# Antibody Fv variants against an archaeal CPxCG-related zinc finger protein

The binder covered two helices of a small archaeal CPxCG-related zinc finger protein and the loop between them. This surface was largely acidic, with a hydrophobic patch running across the helices. All structures and effects on binding described here are a model's predictions, presumably reasonable guesses, and none was measured.

Target sequence: MTDDTDPQVPIICEECGTETSVPLSDVGDQLETHNENRHDGEECAEIEPALKSQIQDLVAKDIGLLE

Starting Fv: VH: QVHLQQSGAELMKPGASVKISCKATGYSISGKRIEWVKQRPGHGLEWLGEINSGDGRTHYNEKFKGKATFTTDTSSNTAYMQLSSLTSEDSAVYYCSRGNFFLGFPYWGQGTSVTVSS VL: DIVMTQATPSIPVTPGESVSISCRSNKSVLARNGYDLLYWFLQRPGQSPRLLIFRASNRLSGVPDRFSGSGSGTAFTLRISRVEAADVGIYFCLQKHKHTFTFGAGTKLELK

Predicted starting complex, target first:
């Protein structure tokens, strides 16, 4: 990432109703932490569906965005 | 540029313990998950477990519980795995990896060979 | 427990051929959030494993487009079109379920 601002990514969990935003560089770890803390490891949380494909495309191009 | 540098090869006697290090550069391990993987010749890859460096939470593959112990030192940006009560079954190459919900195991260390012999 | 099966341990190929490598799970790998948590790796001789495909079908940047992943649920395929010498090695699938990761046993791709 070449700028100082880390883009915020909305995440949701329909199981518990959580809606929040996390830094892109942390989104994978935050999804995992949510699932661990709230759902005993069940993979319930996801990126906001409207943005999921776009974020996956960005990450596929530059995995450094997850640092 | 993300890099995981593992400690060098170890020649060990049965019954001993060994500690393997995995030093990260290019990112902070704080709050991140480190995965450990074992590879014996002809046996493929086996996931040993993981540690979250933020809260110290660990998950071990049940097969290796009691054999492997994970720790981290965020001040040196290094993860560690200790193998105890070594037997010939522990002779393998051991990898560390940065775990990630999206990517699985996107970055791997170069591997650490452990040989257990008489 | 989840078992990941790669039924074919070795596939001999001629450069230019297309090949498919299969990975099957005894339980669905589709998570509650709709993600297929299935990953493909290549391990070339003497090297660490390298991620090729994440979440069943997403090709990592720098992986040639002749590699493609497909499938869902319990059955997954890695297809390699126009195989090259650099593609030799062992291909592993990896599945995540809750806290646990499980590798398939691997499929070795080797030149005839």
């Amino acid at each position: 990432m070449t700028d100082d601002t880390d883009p915020q990514v909305p995440i949701i969990c329909e199981e518990c109703g959580t809606e929040t935003s996390v830094p892109l560089s942390d989104v994978g770890d935050q999804l995992e932490t949510h699932n661990e803390n709230r759902h005993d490891g069940e993979e319930c949380a996801e990126i906001e569906p409207a943005l999921k494909s776009q974020i996956q495309d960005l990450v596929a191009k530059d995995i450094g965005l997850l640092e | 540029q993300v890099h995981l540098q593992q400690s060098g090869a170890e020649l060990m006697k049965p019954g001993a313990s060994v500690k393997i290090s995995c030093k990260a550069t290019g990112y902070s391990i704080s709050g991140k998950r480190i995965e450990w993987v074992k590879q014996r010749p002809g046996h493929g890859l086996e996931w040993l477990g993981e540690i979250n460096s933020g809260d110290g939470r660990t998950h071990y593959n049940e097969k290796f519980k009691g054999k492997a112990t994970f720790t981290t030192d965020t001040s040196s940006n290094t993860a560690y795995m200790q193998l105890s009560s070594l037997t010939s079954e522990d002779s393998a190459v051991y990898y560390c990896s940065r775990g990630n919900f999206f990517l699985g195991f996107p970055y791997w260390g170069q591997g650490t060979s452990v040989t257990v012999s008489s | 427990d989840i078992v990941m099966t790669q039924a074919t341990p070795s596939i001999p190929v001629t450069p230019g051929e297309s090949v498919s490598i299969s990975c099957r799970s005894n339980k669905s790998v589709l998570a509650r959030n709709g993600y297929d948590l299935l990953y493909w790796f290549l391990q070339r001789p003497g090297q660490s494993p390298r991620l090729l495909i994440f979440r069943a079908s997403n090709r990592l940047s720098g992986v040639p487009d002749r590699f493609s992943g497909s499938g869902s649920g319990t059955a997954f395929t890695l297809r390699i079109s126009r195989v090259e010498a650099a593609d030799v090695g062992i291909y592993f699938c990896l599945q995540k379920h809750k806290h646990t990761f499980t590798f398939g046993a691997g499929t070795k791709l080797e030149l005839k």

Numbering is sequential along each chain rather than an antibody scheme. Binder residues are marked VH or VL, and unmarked residues belong to the target. Each mutant was made from, and compared with, the current lead, initially the starting Fv.

## 1. VL Arg55Lys/Ser61His

VL Arg55Lys/Ser61His left the predicted likelihood of binding about the same. In CDR-L2, VL Lys55 traded the arginine's hydrogen bond to Gln56 for a salt bridge with Glu43. VL His61 only grazed the target, whereas the serine had hydrogen-bonded to the Ala60 and Lys61 backbone. Gain and loss may have cancelled, and neither replacement was kept.

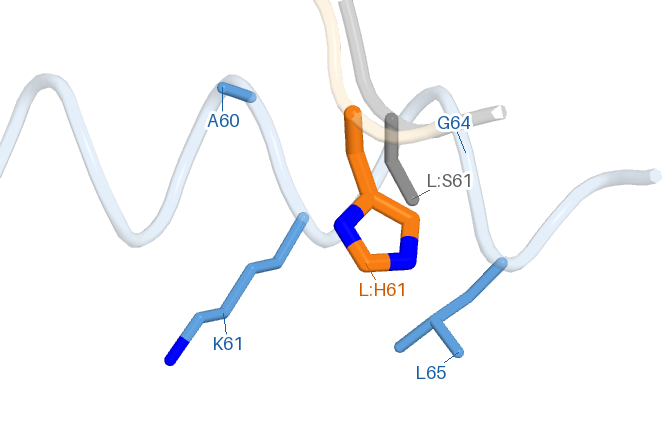
VL Ser61His near Ala60, Lys61 and Leu65, with the old side chain gray, the new one orange and target residues blue. These views use one predicted model apiece and draw its polar contacts as dashes; some don't hold up in repeat predictions, and the text doesn't count them.

## 2. VL Tyr35Glu

With VL Tyr35Glu, the Fv was more likely to bind, by the model, and this mutant became the current lead. The CDR-L1 tyrosine had rested against Glu46 and Lys52 and hydrogen-bonded to the Ile47 backbone. Glutamate instead formed a salt bridge with Lys52, probably a better use of one of this surface's few positive charges.

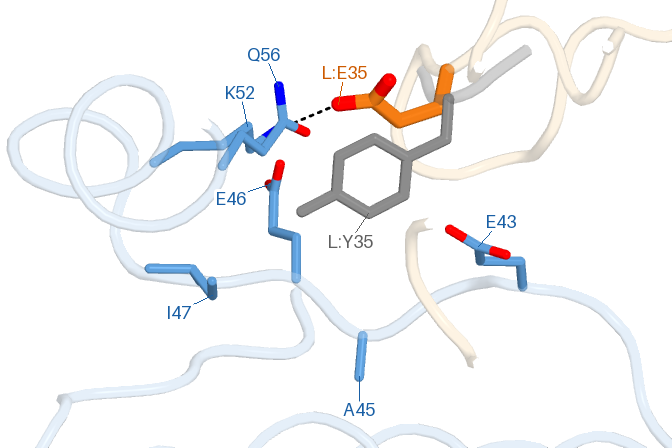
VL Tyr35Glu with Glu46, Ile47 and Lys52.

## 3. VH Asn100Asp/Tyr107Phe

The model rated VH Asn100Asp/Tyr107Phe more likely to bind, and both CDR-H3 replacements were carried forward. VH Asn100 had hydrogen-bonded to Glu67, while the aspartate had no stable partner on the target. VH Phe107 lay against Ile63, as the tyrosine had. The contacts did not explain the gain, and neither replacement was tested alone.

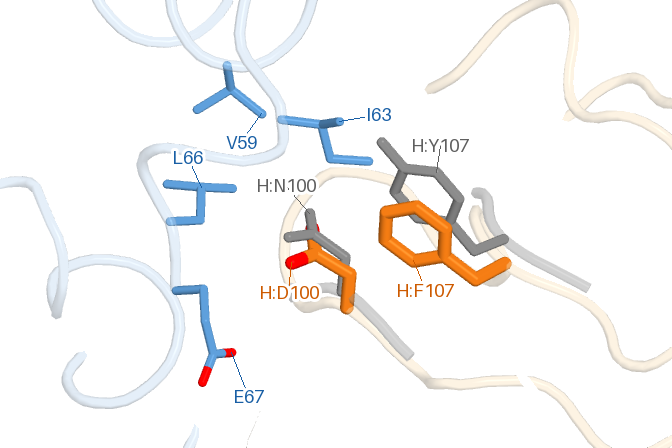
VH Asn100Asp/Tyr107Phe near Ile63, Leu66 and Glu67.

## 4. VL Ser61Asp

VL Ser61Asp made no clear difference to the prediction and was set aside. Aspartate still touched Lys61 but formed no salt bridge with it, and the backbone hydrogen bond to Ala60 disappeared. That bond apparently mattered little.

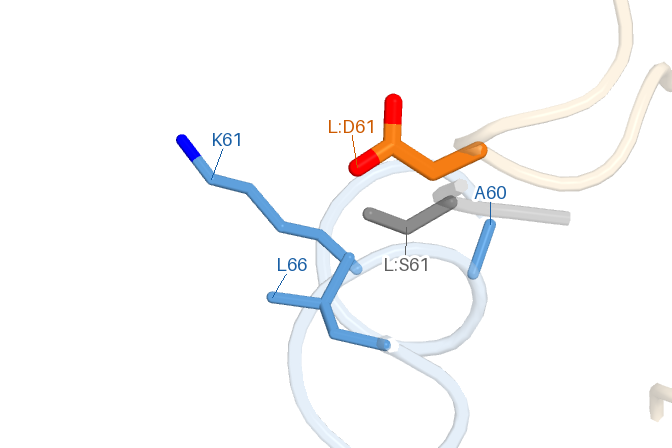
VL Ser61Asp beside Ala60 and Lys61.

## 5. VH Phe101Leu/Phe107Leu

VH Phe101Leu/Phe107Leu was far less likely to bind, according to the model. VH Leu101 retained Leu31, Glu32 and Glu43 but lost Gly28, and VH Leu107 no longer held Ile63. VH Leu103 also came away from Val59 and Ile63. Leucine may have covered these surfaces less well than a flat ring, though the two effects could not be separated.

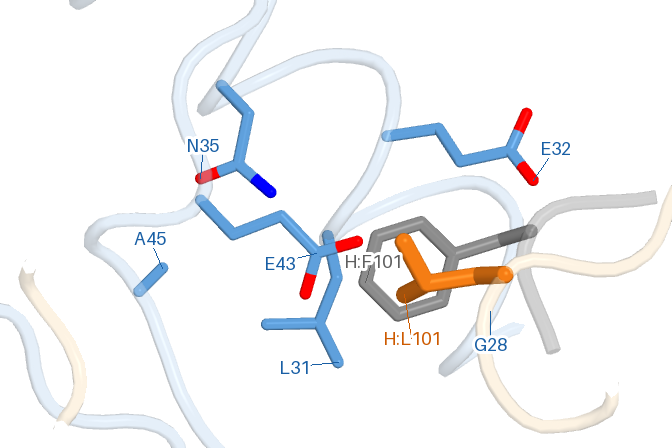
VH Phe101Leu among Gly28, Leu31, Glu32 and Glu43.

## 6. VH Phe102Trp, VL Leu60Val

Combining VH Phe102Trp with VL Leu60Val made binding less likely in the model. VH Phe102 had sat in a largely hydrophobic pocket of Val27, Gly28, Leu31, Ile47, Gln56 and Val59. Tryptophan reached Ile55 but lost Val27, suggesting a different fit. VL Val60 met Ile63, where the leucine had only brushed Ala60. Either replacement could have been responsible.

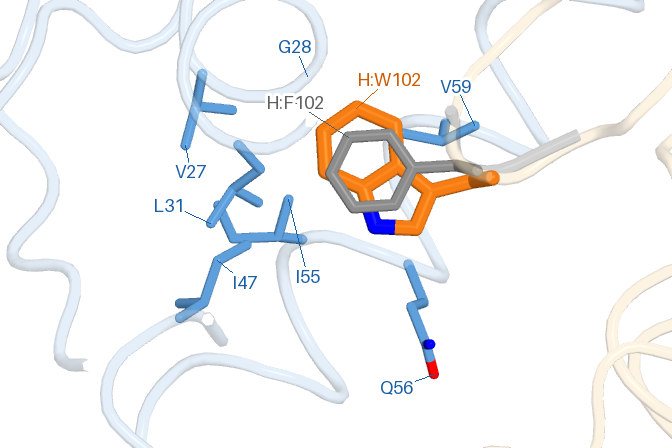
VH Phe102Trp with Val27, Leu31, Ile47, Ile55 and Val59.

## 7. VH Arg33Ser/Leu103Glu

VH Arg33Ser/Leu103Glu was predicted to be far less likely to bind, and the model could not place the Fv reliably. In the current lead, VH Arg33 of CDR-H1 formed a salt bridge with Glu32, and VH Leu103 covered Val59 and Ile63. Removing a complementary charge and putting an acid on a hydrophobic patch could both have hurt.

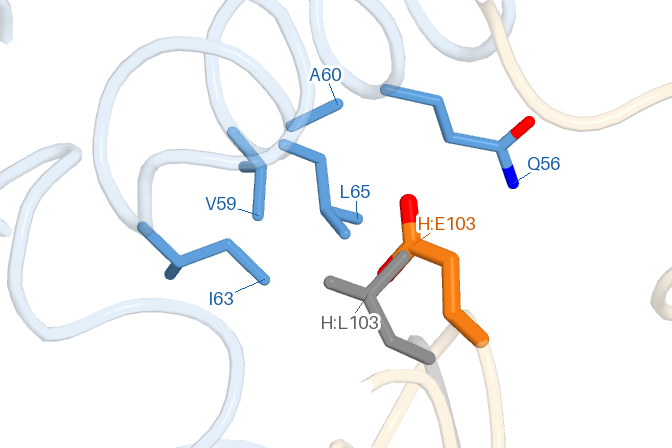
VH Leu103Glu with Val59, Ala60 and Ile63.

## 8. VH Phe101Ser, VL Ser61Asp

For VH Phe101Ser with VL Ser61Asp, the modelled chance of binding fell sharply. VH Ser101 hydrogen-bonded to Glu32 and the Gly28 backbone but gave up the ring's packing against Leu31 and Glu43. VL Asp61 again touched Lys61. Since that replacement had been neutral alone, the missing ring was the likely cause.

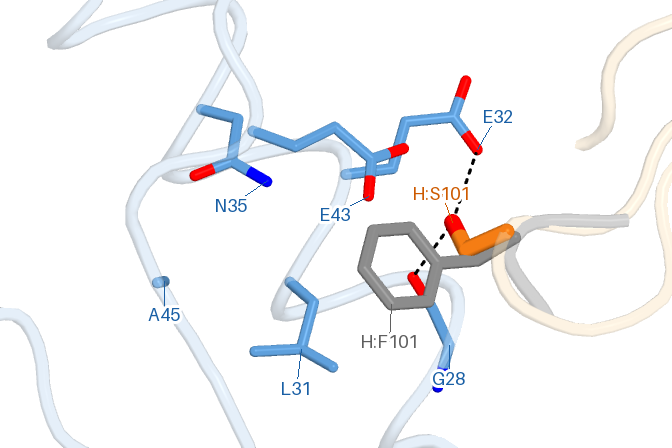
VH Phe101Ser near Gly28, Leu31, Glu32 and Glu43.

## 9. VH Phe102His

VH Phe102His made the Fv far less likely to bind, by the model. Histidine kept Ile47 and Val59 but lost Val27, Gly28, Leu31 and Gln56. The smaller, more polar ring probably filled the hydrophobic pocket poorly.

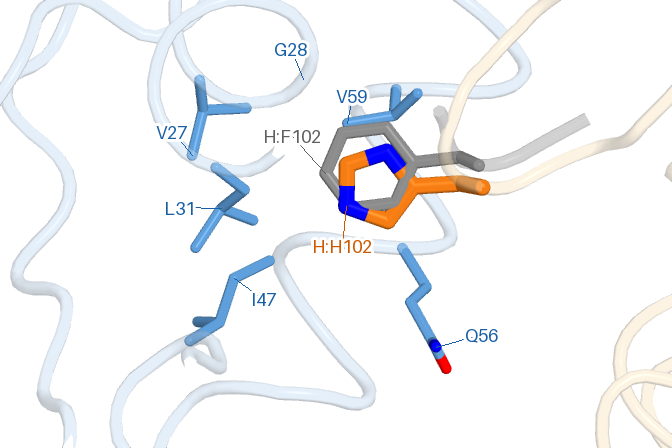
VH Phe102His with Val27, Leu31, Ile47 and Val59.

## 10. VL Asn58Arg

The model found VL Asn58Arg about as likely to bind as the current lead, so it was not adopted. The CDR-L2 asparagine had scarcely reached Gln56. Arginine hydrogen-bonded to Ser53 and Gln56 and formed a salt bridge with Asp57. Such polar contacts may do little more than replace those with water.

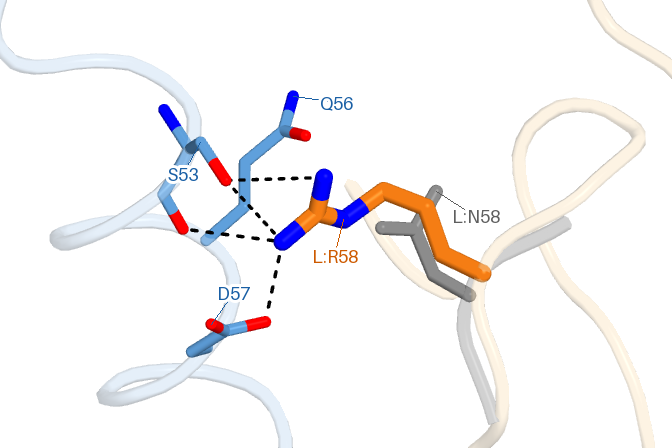
VL Asn58Arg with Ser53, Gln56 and Asp57.

## 11. VL Ser61Trp

VL Ser61Trp lowered the predicted likelihood of binding. In place of serine's contacts with Ala60 and Lys61, tryptophan spread over Gln56, Ala60, Leu65 and Leu66 and hydrogen-bonded to Asp57. However, VH Phe102 lost Gln56, VH Leu103 lost Val59, and VH Arg57 lost its salt bridge with Glu36. The bulky ring may have disturbed more valuable contacts than it added.

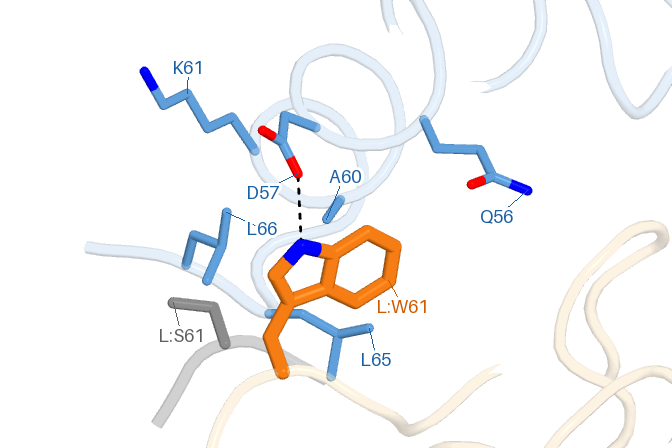
VL Ser61Trp with Gln56, Asp57, Ala60, Leu65 and Leu66.

## 12. VL Ser61Ala

With VL Ser61Ala, predicted binding was essentially unchanged, and serine stayed. Alanine made only glancing contact with Ala60, Lys61 and Gly64, again suggesting that the serine's closer contacts were dispensable.

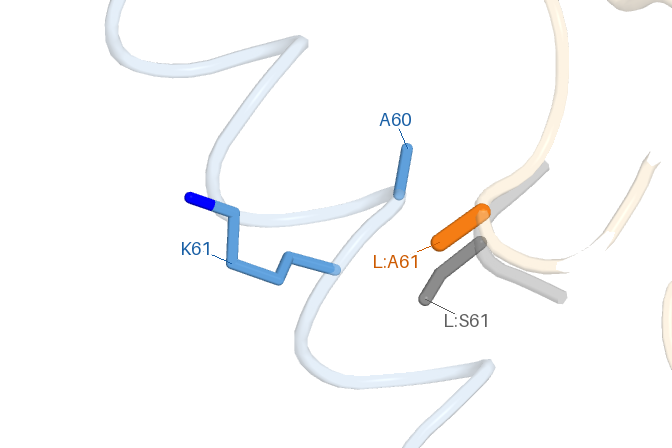
VL Ser61Ala beside Ala60 and Lys61.

## 13. VH Phe102Tyr, VL Lys98Arg

VH Phe102Tyr with VL Lys98Arg came out far less likely to bind in the model. VH Tyr102 lost Val27 and Gly28. In CDR-L3, VL Arg98 kept lysine's salt bridge with Asp40 and added one with Glu42. A hydroxyl in the hydrophobic pocket was a plausible cause, but the pairing left this uncertain.

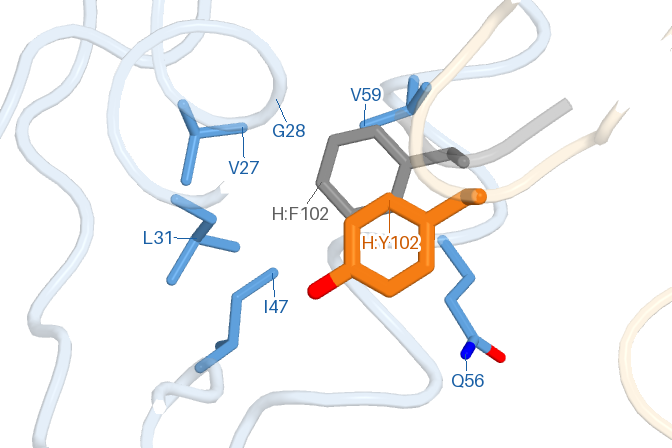
VH Phe102Tyr with Val27, Gly28, Leu31 and Ile47.

## 14. VH Asp100Phe/Phe102Pro

By the model, VH Asp100Phe/Phe102Pro was less likely to bind. The Fv shifted on the target, and VH Pro102 made no lasting contact. VH Phe100, unlike the aspartate, engaged Val27, Gly28, Val59 and Ile63. It may have partly stood in for the lost ring, but nothing took over that ring's hold on Leu31 and Ile47 from these two positions.

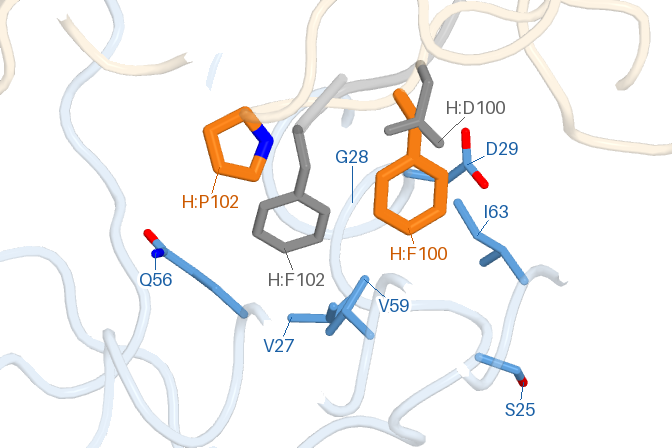
VH Asp100Phe/Phe102Pro near Val27, Gly28, Val59 and Ile63.

## 15. VH Phe101Tyr/Leu103Phe

VH Phe101Tyr/Leu103Phe was more likely to bind, in the model's estimate, and became the current lead. VH Tyr101 preserved the ring's packing and added hydrogen bonds to Asn35, Glu43 and the Ala45 backbone. VH Phe103 extended leucine's coverage of Val59 and Ile63 to Ala60 and Leu65, while VH Pro106 and VH Phe107 also gained Leu65. Both replacements seemed to suit their surroundings, but their shares of the gain were unknown.

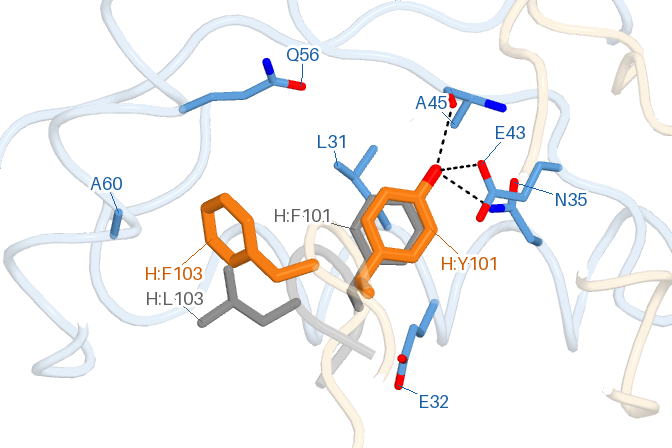
VH Phe101Tyr/Leu103Phe with Leu31, Asn35, Glu43, Ala45 and Ala60.

## 16. VH Tyr101His, VL Leu60Val

VH Tyr101His with VL Leu60Val left the modelled chance of binding about level and was not retained. VH His101 kept the packing and the hydrogen bond to Glu43, but not those to Asn35 and Ala45. VL Val60 settled against Leu65, which leucine had only skimmed. Unless the valine compensated, the ring mattered more than the two lost bonds.

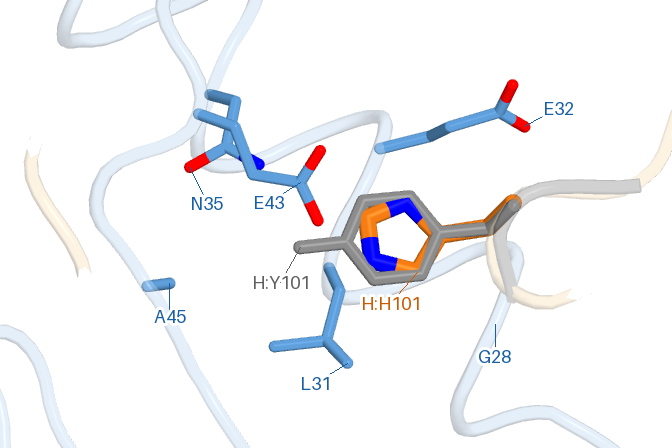
VH Tyr101His with Leu31, Asn35, Glu43 and Ala45.

## 17. VH Phe102Trp

On its own, VH Phe102Trp was less likely to bind, by the model. Tryptophan again lost Val27, this time reaching both Lys52 and Ile55. Neighboring VH Tyr101 lost its hydrogen bonds to Asn35 and Ala45. The larger ring probably fitted the pocket less well than phenylalanine.

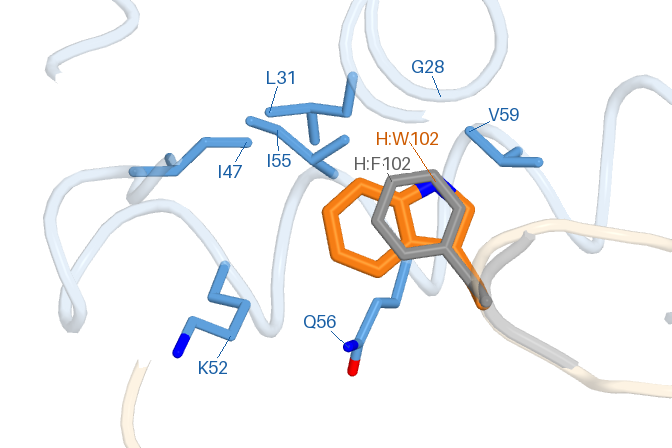
VH Phe102Trp with Leu31, Ile47, Lys52, Ile55 and Val59.

## The best design and what the target favors

Mutant 15 was the best design, carrying VH Asn100Asp/Phe101Tyr/Leu103Phe/Tyr107Phe and VL Tyr35Glu. By the model, it was far more likely to bind than the starting Fv, and its interface was predicted with confidence.

Final Fv: VH: QVHLQQSGAELMKPGASVKISCKATGYSISGKRIEWVKQRPGHGLEWLGEINSGDGRTHYNEKFKGKATFTTDTSSNTAYMQLSSLTSEDSAVYYCSRGDYFFGFPFWGQGTSVTVSS VL: DIVMTQATPSIPVTPGESVSISCRSNKSVLARNGEDLLYWFLQRPGQSPRLLIFRASNRLSGVPDRFSGSGSGTAFTLRISRVEAADVGIYFCLQKHKHTFTFGAGTKLELK

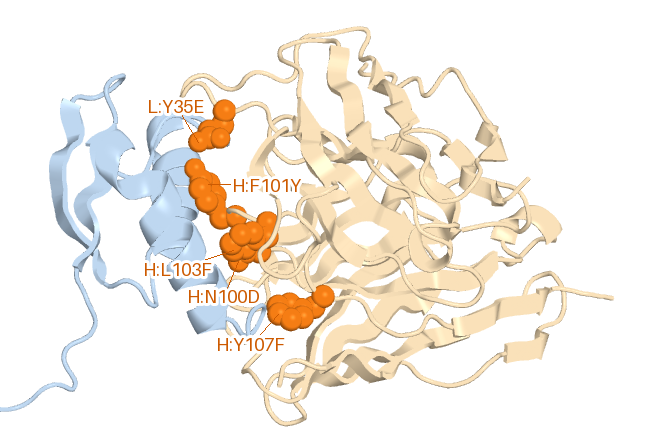
The final complex, with the target pale blue, the binder pale orange and side chains that differ from the start as orange spheres.

The predictions favored an aromatic CDR-H3 on the hydrophobic patch. VH 102 was best as phenylalanine, between Val27, Leu31, Ile47 and Val59. VH 101 favored a ring over Gly28 and Leu31, with tyrosine or histidine also able to bond to Glu43. Phenylalanines at VH 103 and VH 107 together covered Val59, Ile63 and Leu65.

Around this core, the best design matched the target's charges. VH Lys32 paired with Asp29, VH Arg33 with Glu32, VL Arg32 with Glu15, VL Lys98 with Asp40, and VL Arg55 and VL Lys96 with Glu43, although none of these pairs was tested alone. The predictions did single out an acid at VL 35, facing Lys52.

They argued against larger or more polar rings at VH 102, losing the ring at VH 101, and tryptophan at VL 61. An acid at VH 103 was also suspect, though tried only alongside the loss of VH Arg33. Extra polar contacts from VL 58 brought no predicted benefit.